Scientist: The target is the cupin fold metalloprotein WbuC from Gammaproteobacteria: MIKLDENFYQALLADAELSCRKRAHKNLHKSPNEPVQRLCIALKRGTYVRPHQHLQANKWELIMALKGAVELVIFDDQGAVLQKIRLAPDGPTSAVELEPGSWHTLAPVTRDAVIFEVKEGPYTPAQSSDFAEWAPPEGDKTVEHFLQWLGDATVGDRFTQNH

The starting nanobody, numbered sequentially, is: EVQLVESGGGLVKPGGSLRLSCAASGRIFDNYAMAWFRQAPGKEREFVSAILRVDYTYYADSVKGRFTISRDNAKNSLYLQMNSLRAEDTAVYYCAATTDYGGVLEPEGYDYWGQGTLVTVSS

Here is the predicted structure of the unmutated complex.
Amino acid sequence: MIKLDENFYQALLADAELSCRKRAHKNLHKSPNEPVQRLCIALKRGTYVRPHQHLQANKWELIMALKGAVELVIFDDQGAVLQKIRLAPDGPTSAVELEPGSWHTLAPVTRDAVIFEVKEGPYTPAQSSDFAEWAPPEGDKTVEHFLQWLGDATVGDRFTQNH
Amino acid sequence: EVQLVESGGGLVKPGGSLRLSCAASGRIFDNYAMAWFRQAPGKEREFVSAILRVDYTYYADSVKGRFTISRDNAKNSLYLQMNSLRAEDTAVYYCAATTDYGGVLEPEGYDYWGQGTLVTVSS
Repeated sequence: MIKLDENFYQALLADAELSCRKRAHKNLHKSPNEPVQRLCIALKRGTYVRPHQHLQANKWELIMALKGAVELVIFDDQGAVLQKIRLAPDGPTSAVELEPGSWHTLAPVTRDAVIFEVKEGPYTPAQSSDFAEWAPPEGDKTVEHFLQWLGDATVGDRFTQNH
Repeated sequence: EVQLVESGGGLVKPGGSLRLSCAASGRIFDNYAMAWFRQAPGKEREFVSAILRVDYTYYADSVKGRFTISRDNAKNSLYLQMNSLRAEDTAVYYCAATTDYGGVLEPEGYDYWGQGTLVTVSS
């Protein structure tokens, strides 16, 4: 039995604080070959999740907020914002199931956030084409600018390196 | 806190072998993915090999069959056995670790990095 309780969340958030990327993952499944992949992700303010998609194998992904709040941002193929959805356990929307191939990212809107993901296995490594070319790679100098833009962006907006 | 320190680099002739080690300080659970990357002068850091939970392994095509990744959780160590070395294998080799399996083939997917160890394959 694995309990997702306050002790679990605080341990994962402590790991996220120590990470240079300000996030940490915990897989509940024991093997990458399991047909159902289940994981918790702790996110701290300032973390950057590069916009990405899950194109292969028509795999659904469920994202659920367990602690704090995150903003899920959906993009078209060219990086225009299509939707922004706040996820929180006590808010109007606590979870979203994403269609395969949806370009998306998420960012914490609270200092600390924990989400739960369920997706179809088995695990396959992401390809470079699964990451958005119109968004900076992790560690790039423009990441802070992108995160500021993302927070302010509305439907139809696109990120440009000159902003 | 996690700190990674590579060792075992050096000068070797083509066709030779070398074994790289990466010592982790702090606790690394079997939940971590660990990897080797390399960077030749003037080039970007490129994927060499990764090892996941329950010893699932991945290799770049250029090293498959010649390099073997392994880990020893009791010693908090990662290894890369490099056989049949070639001049194009000359690079600084980096050890990396993450809990995020989402981008294990990309340098951007890793949270912790070592300082690197130089491997020179001299013709």

Every structure here is a computed model, and every binding outcome is a prediction rather than a measurement.

What does Tyr112Ser do to the binder?

Colleague: Predicted affinity falls sharply. Tyr112, in CDR3, only grazes the target's Asp15, Leu18 and Ser19, yet the serine variant has no reliable placement. Such light contacts don't explain the loss; perhaps the ring supports the binder's own loop.

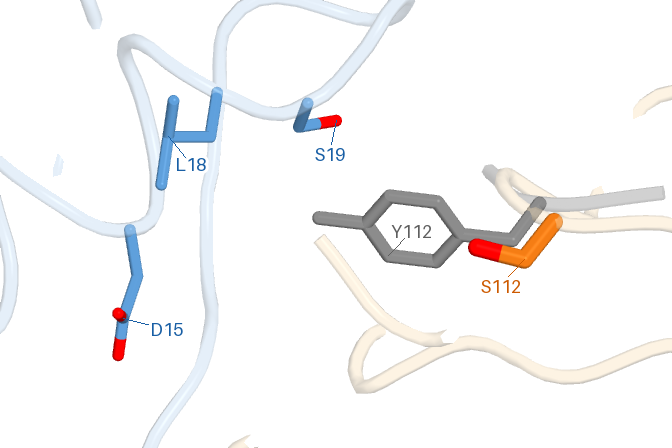
Tyr112Ser near target Asp15, Leu18 and Ser19, with the old side chain gray, the new one orange and target residues blue. Dashes in these pictures mark polar contacts in a single prediction; the description keeps to bonds found in a majority of the models.

Scientist: And Val54Asn + Gly109Trp?

Colleague: That ranks far lower. In the reference, the best design so far, CDR2's Val54 rests against target Ser31, and the backbone of CDR3's Gly109 hydrogen-bonds to target Arg21. The variant's binding geometry is uncertain. Tryptophan may crowd the loop, but either edit could be responsible.

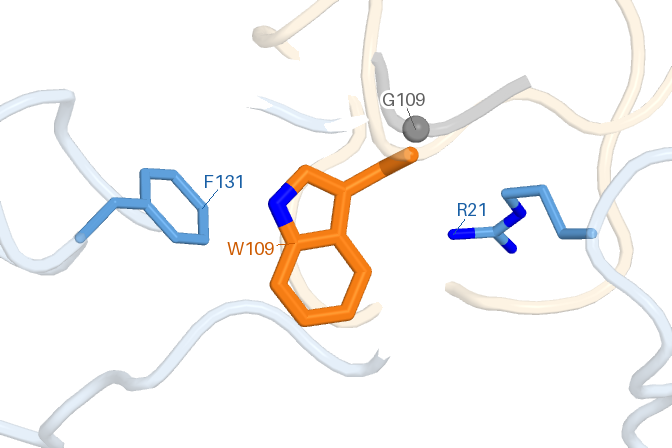
Gly109Trp beside target Arg21 and Phe131.

Scientist: How about Asn31Phe + Tyr56Leu?

Colleague: It is computed to be strongly unfavorable. Asn31 in CDR1 hydrogen-bonds to the backbone of target His25, while Tyr56 in CDR2 bonds to target Ser31 and Asn33 and lies against Pro32. Neither new side chain can form hydrogen bonds, which may be why no convincing complex emerges.

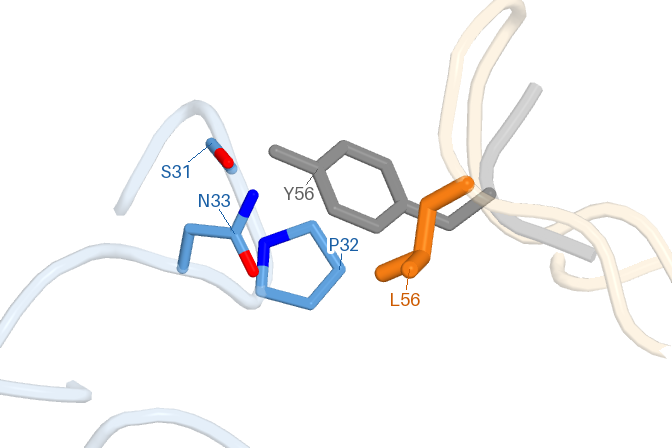
Tyr56Leu beside target Ser31, Pro32 and Asn33.

Scientist: What about Asn31Thr + Asp111Leu?

Colleague: Predicted affinity falls steeply, with no dependable pose. Besides altering Asn31, this removes a CDR3 carboxylate that forms a salt bridge with target Arg21 and a hydrogen bond with Ser19. Leucine can do neither, though its share of the loss is unknown.

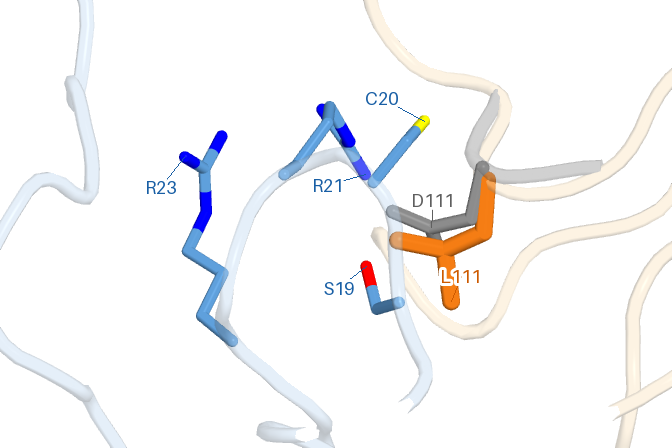
Asp111Leu laid onto the reference pose, with target Ser19, Cys20, Arg21 and Arg23.

Scientist: What happens with Tyr101Trp + Gly102Trp?

Colleague: Predicted affinity rises, and this CDR3 variant becomes the reference. Tyr101 lies against target Tyr123, whereas Trp101 reaches target Asn27, His29, Lys30 and Ser31. Gly102 hardly meets the target, but Trp102 contacts its His52, His54, Tyr123, Pro125, Ala126, Asp130 and Phe131, and hydrogen-bonds to the backbones of Thr124 and Ala126. Filling that space plausibly helps, although the edits share the credit. Binder Arg27 also gains a salt bridge to target Asp15.

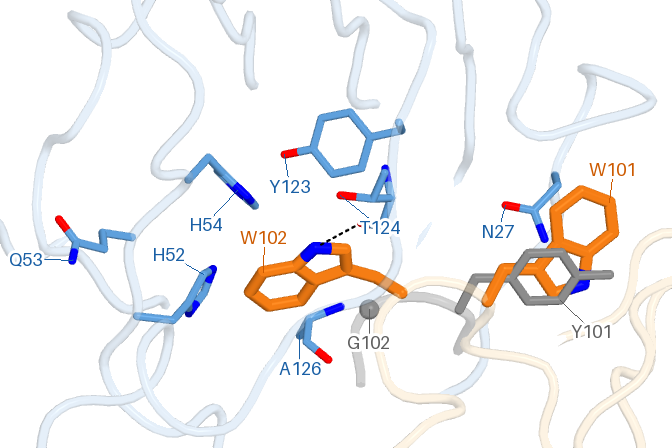
Tyr101Trp + Gly102Trp among target Asn27, His52, His54, Tyr123, Thr124 and Ala126.

Scientist: From there, Trp102Val + Gly109Tyr?

Colleague: The pair ranks lower. Val102 keeps the backbone bond to target Ala126 and touches Phe131, but no longer reaches His52 or His54. Tyr109 meets target Phe131 and Glu138 while giving up the bond to Arg21. The added ring apparently cannot offset what is lost.

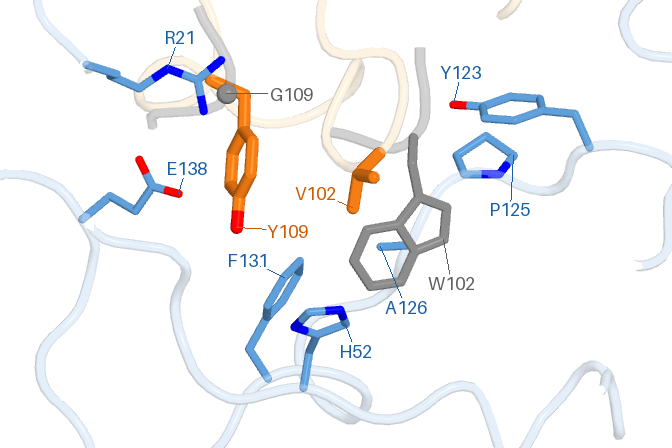
Trp102Val + Gly109Tyr with target Arg21, His52, Ala126, Phe131 and Glu138.

Scientist: And Arg27Val + Tyr110Glu?

Colleague: This round ranks far lower, and the binder cannot be placed reliably. Valine removes the CDR1 charge that pairs with target Asp15. Glutamate replaces a CDR3 ring that only brushes target Cys20 and Arg21. This round alone cannot separate the two.

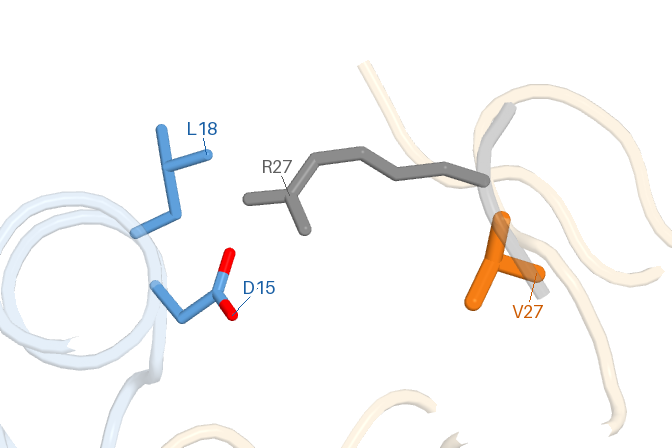
Arg27Val laid onto the reference pose, near target Asp15 and Leu18.

Scientist: What does Arg27Trp + Arg53Leu do?

Colleague: Predicted affinity is about unchanged, so the reference stays. The bridge to target Asp15 goes, as does Arg53's light touch on target Lys30 from CDR2, and neither replacement makes a lasting contact. That salt bridge therefore looks dispensable.

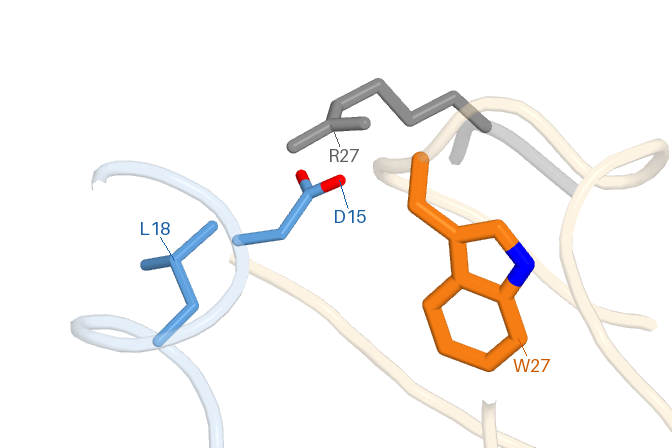
Arg27Trp near target Asp15 and Leu18.

Scientist: How does Tyr58Asp + Gly109Glu fare?

Colleague: It is computed to be highly unfavorable. In CDR2, Asp58 largely loses tyrosine's contact with target Pro125. Glu109 keeps its backbone bond and adds salt bridges to target Arg21 and Arg23, but sits close to target Glu138. Repulsion and lost packing may outweigh the new attractions.

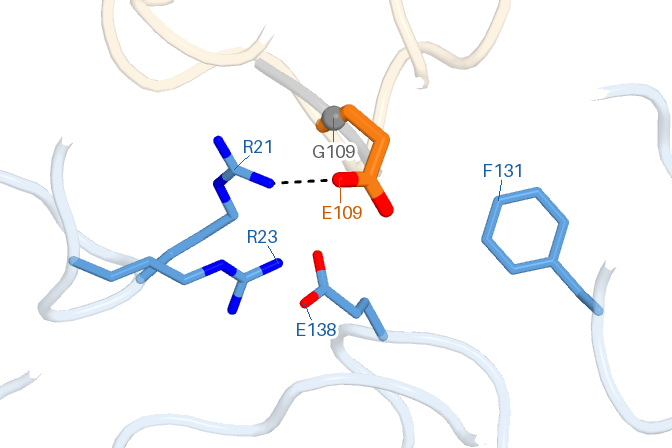
Gly109Glu among target Arg21, Arg23, Phe131 and Glu138.

Scientist: And Thr99Asp + Gly109Asp?

Colleague: Predicted affinity falls. In CDR3, Asp99 retains threonine's contacts with target His25, adds a hydrogen bond to it and touches Ala24. Asp109 keeps the backbone bond to target Arg21. Elsewhere, some packing against target Ser19 and Ser31 disappears, but the contacts don't clearly explain the decline.

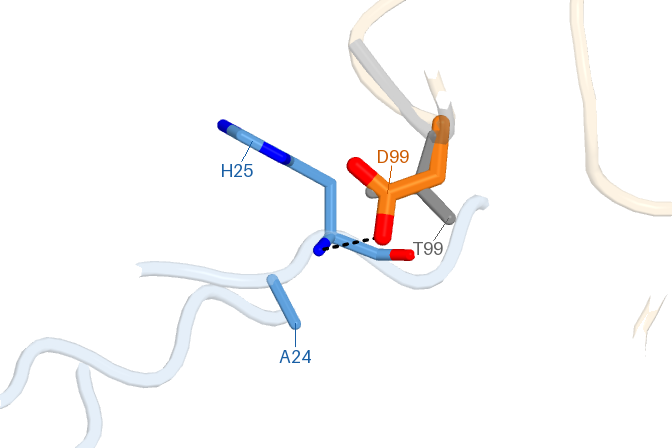
Thr99Asp beside target Ala24 and His25.

Scientist: What about Tyr58Phe + Trp102Met?

Colleague: It ranks about level and isn't kept. Phe58 holds on to target Pro125 and adds Tyr123. Met102 covers less than tryptophan, but retains target His52, Phe131 and the Ala126 backbone bond. A long, flexible hydrophobic side chain may suffice, or gains elsewhere may compensate, including a salt bridge from binder Asp100 to target Arg23.

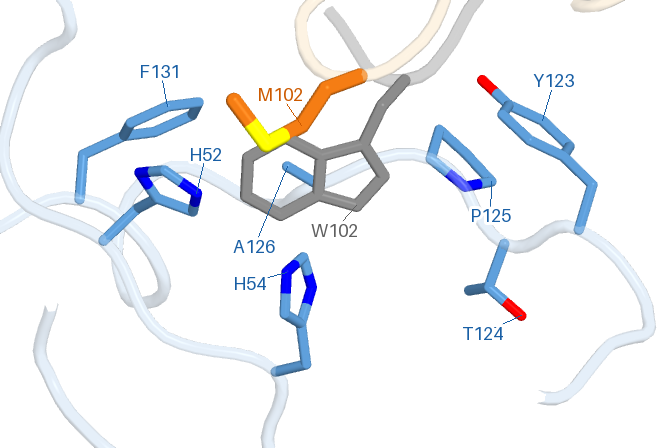
Trp102Met among target His52, His54, Tyr123, Ala126 and Phe131.

Scientist: What does Glu106Leu do?

Colleague: It is computed to be favorable and joins the reference. Glu106 in CDR3 only skims target Gln127, Ser128 and Phe131, whereas leucine settles against Ala126 and Phe131. A nonpolar side chain probably suits that patch better than a carboxylate, which is costly to strip of water.

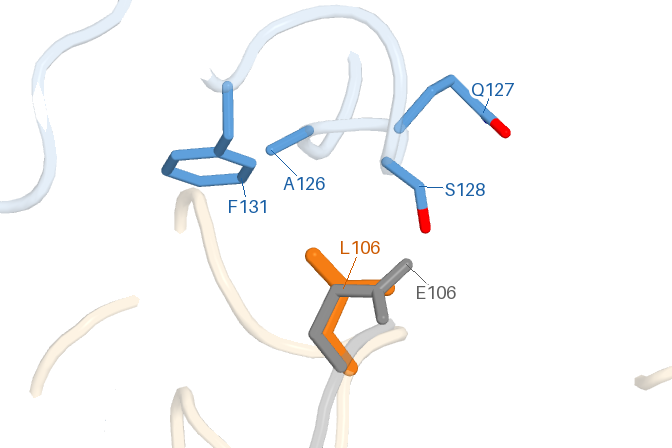
Glu106Leu beside target Ala126, Gln127, Ser128 and Phe131.

Scientist: And Trp101Tyr + Trp102Gly?

Colleague: Predicted affinity falls a long way. Tyr101 returns to target Tyr123, leaving Asn27, His29 and Lys30. Gly102 keeps only the backbone bond to target Ala126, and binder Leu106 loses its contact with that alanine. This reversal supports the tryptophans' value as a pair, without isolating either.

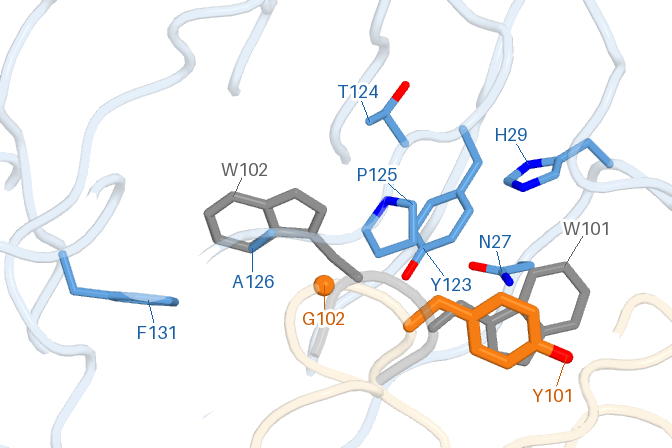
Trp101Tyr + Trp102Gly with target Asn27, His29, Tyr123, Ala126 and Phe131.

Scientist: How about Tyr56Asn?

Colleague: The ranking holds steady, and tyrosine stays. Its hydrogen bond to target Ser31 and packing against Ser31 and Pro32 give way to glancing contacts along Lys30 to Asn33. In this reference, the ring seems to matter less than its contacts suggest.

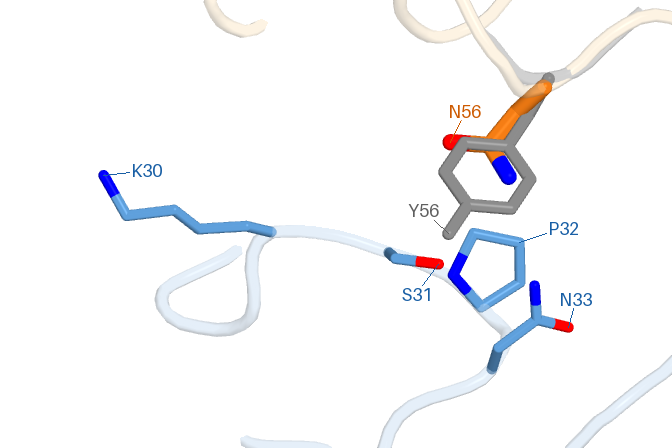
Tyr56Asn near target Lys30, Ser31, Pro32 and Asn33.

Scientist: What happens with Tyr110Phe?

Colleague: Predicted affinity is much the same, and the edit isn't carried forward. Both rings sit at the edge of target Cys20 and Arg21, so the hydroxyl appears unnecessary.

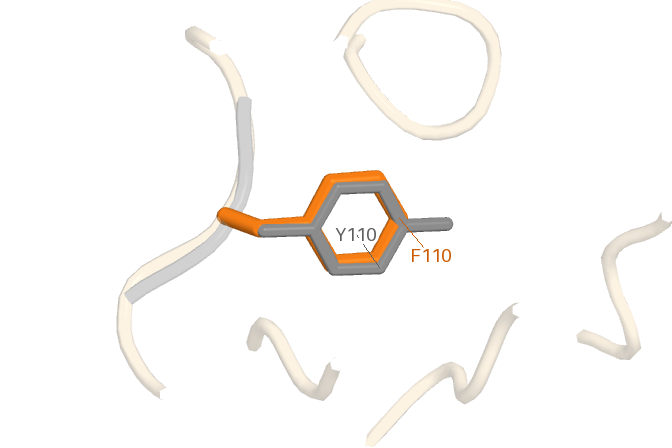
Tyr110Phe, with no target residue close enough to be drawn.

Scientist: And Tyr110Glu?

Colleague: That ranks far lower, with no trustworthy pose. Tyrosine's faint target contacts don't account for it. Since phenylalanine is tolerated, the ring may brace CDR3, or a negative charge may be unwelcome here. This edit could also explain the earlier loss with Arg27Val + Tyr110Glu.

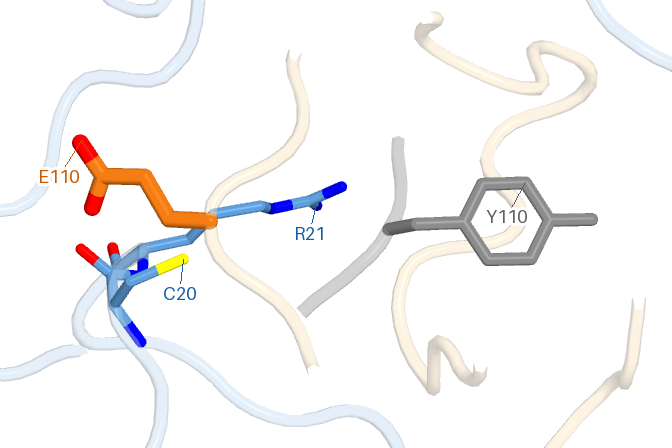
Tyr110Glu laid onto the reference pose, near target Cys20 and Arg21.

Scientist: What about Asp55Asn + Tyr58Leu?

Colleague: This CDR2 pair ranks higher and becomes the reference. Position 55 has no persistent target contact before or after, and Leu58 only grazes target Tyr123 and Pro125, where tyrosine rests against the proline. Binder Leu52 and Tyr56 gain contact with target Tyr123 as binder Trp102 loses it. Repacking or removal of a negative charge may help, but the contacts don't settle the cause.

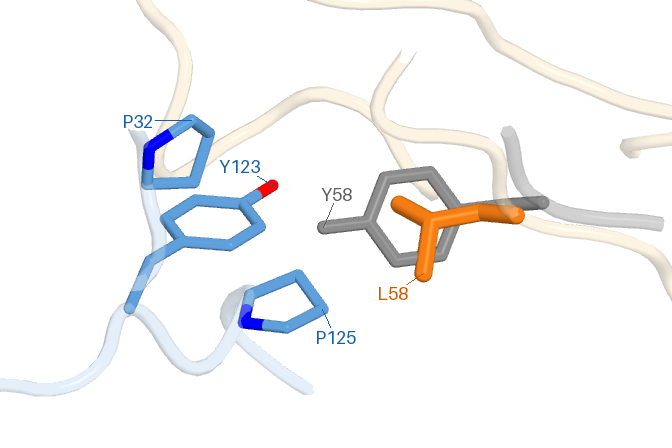
Tyr58Leu near target Pro32, Tyr123 and Pro125.

Scientist: Which design ranks highest overall?

Colleague: The one carrying Asp55Asn + Tyr58Leu + Tyr101Trp + Gly102Trp + Glu106Leu. Its predicted affinity is far above the start's, and its interface is confidently modelled. Its sequence is: EVQLVESGGGLVKPGGSLRLSCAASGRIFDNYAMAWFRQAPGKEREFVSAILRVNYTLYADSVKGRFTISRDNAKNSLYLQMNSLRAEDTAVYYCAATTDWWGVLLPEGYDYWGQGTLVTVSS

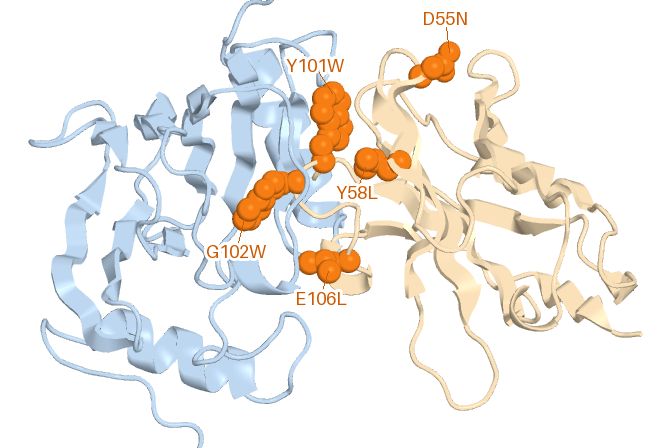
The whole final complex, with the target pale blue, the binder pale orange and side chains that differ from the start as orange spheres.

Scientist: So what does this target want from a binder?

Colleague: The predictions favor a CDR3 with substantial hydrophobic side chains: Trp101 against target Asn27, His29 and Pro32, Trp102 among target His52, His54 and Phe131, and Leu106 on that same phenylalanine. Methionine may also serve at 102.

Polar contacts surround these. Binder Asn31 and Thr99 hydrogen-bond to the backbone of target His25, Asp100 pairs with target Arg21, and Asp111 bonds to target Ser19. CDR2 covers target Ser31 to Asn33 and Tyr123, and accepts an aromatic residue or leucine at 58.

The predictions also favor keeping the binder's Tyr112 and an aromatic ring at 110, though both hardly touch the target. Avoid glutamate at 110, serine at 112, and shrinking 101 and 102 together. Glycine is the safest choice at 109, and aspartate at 58 or 99 looks risky, although that evidence comes entirely from paired edits.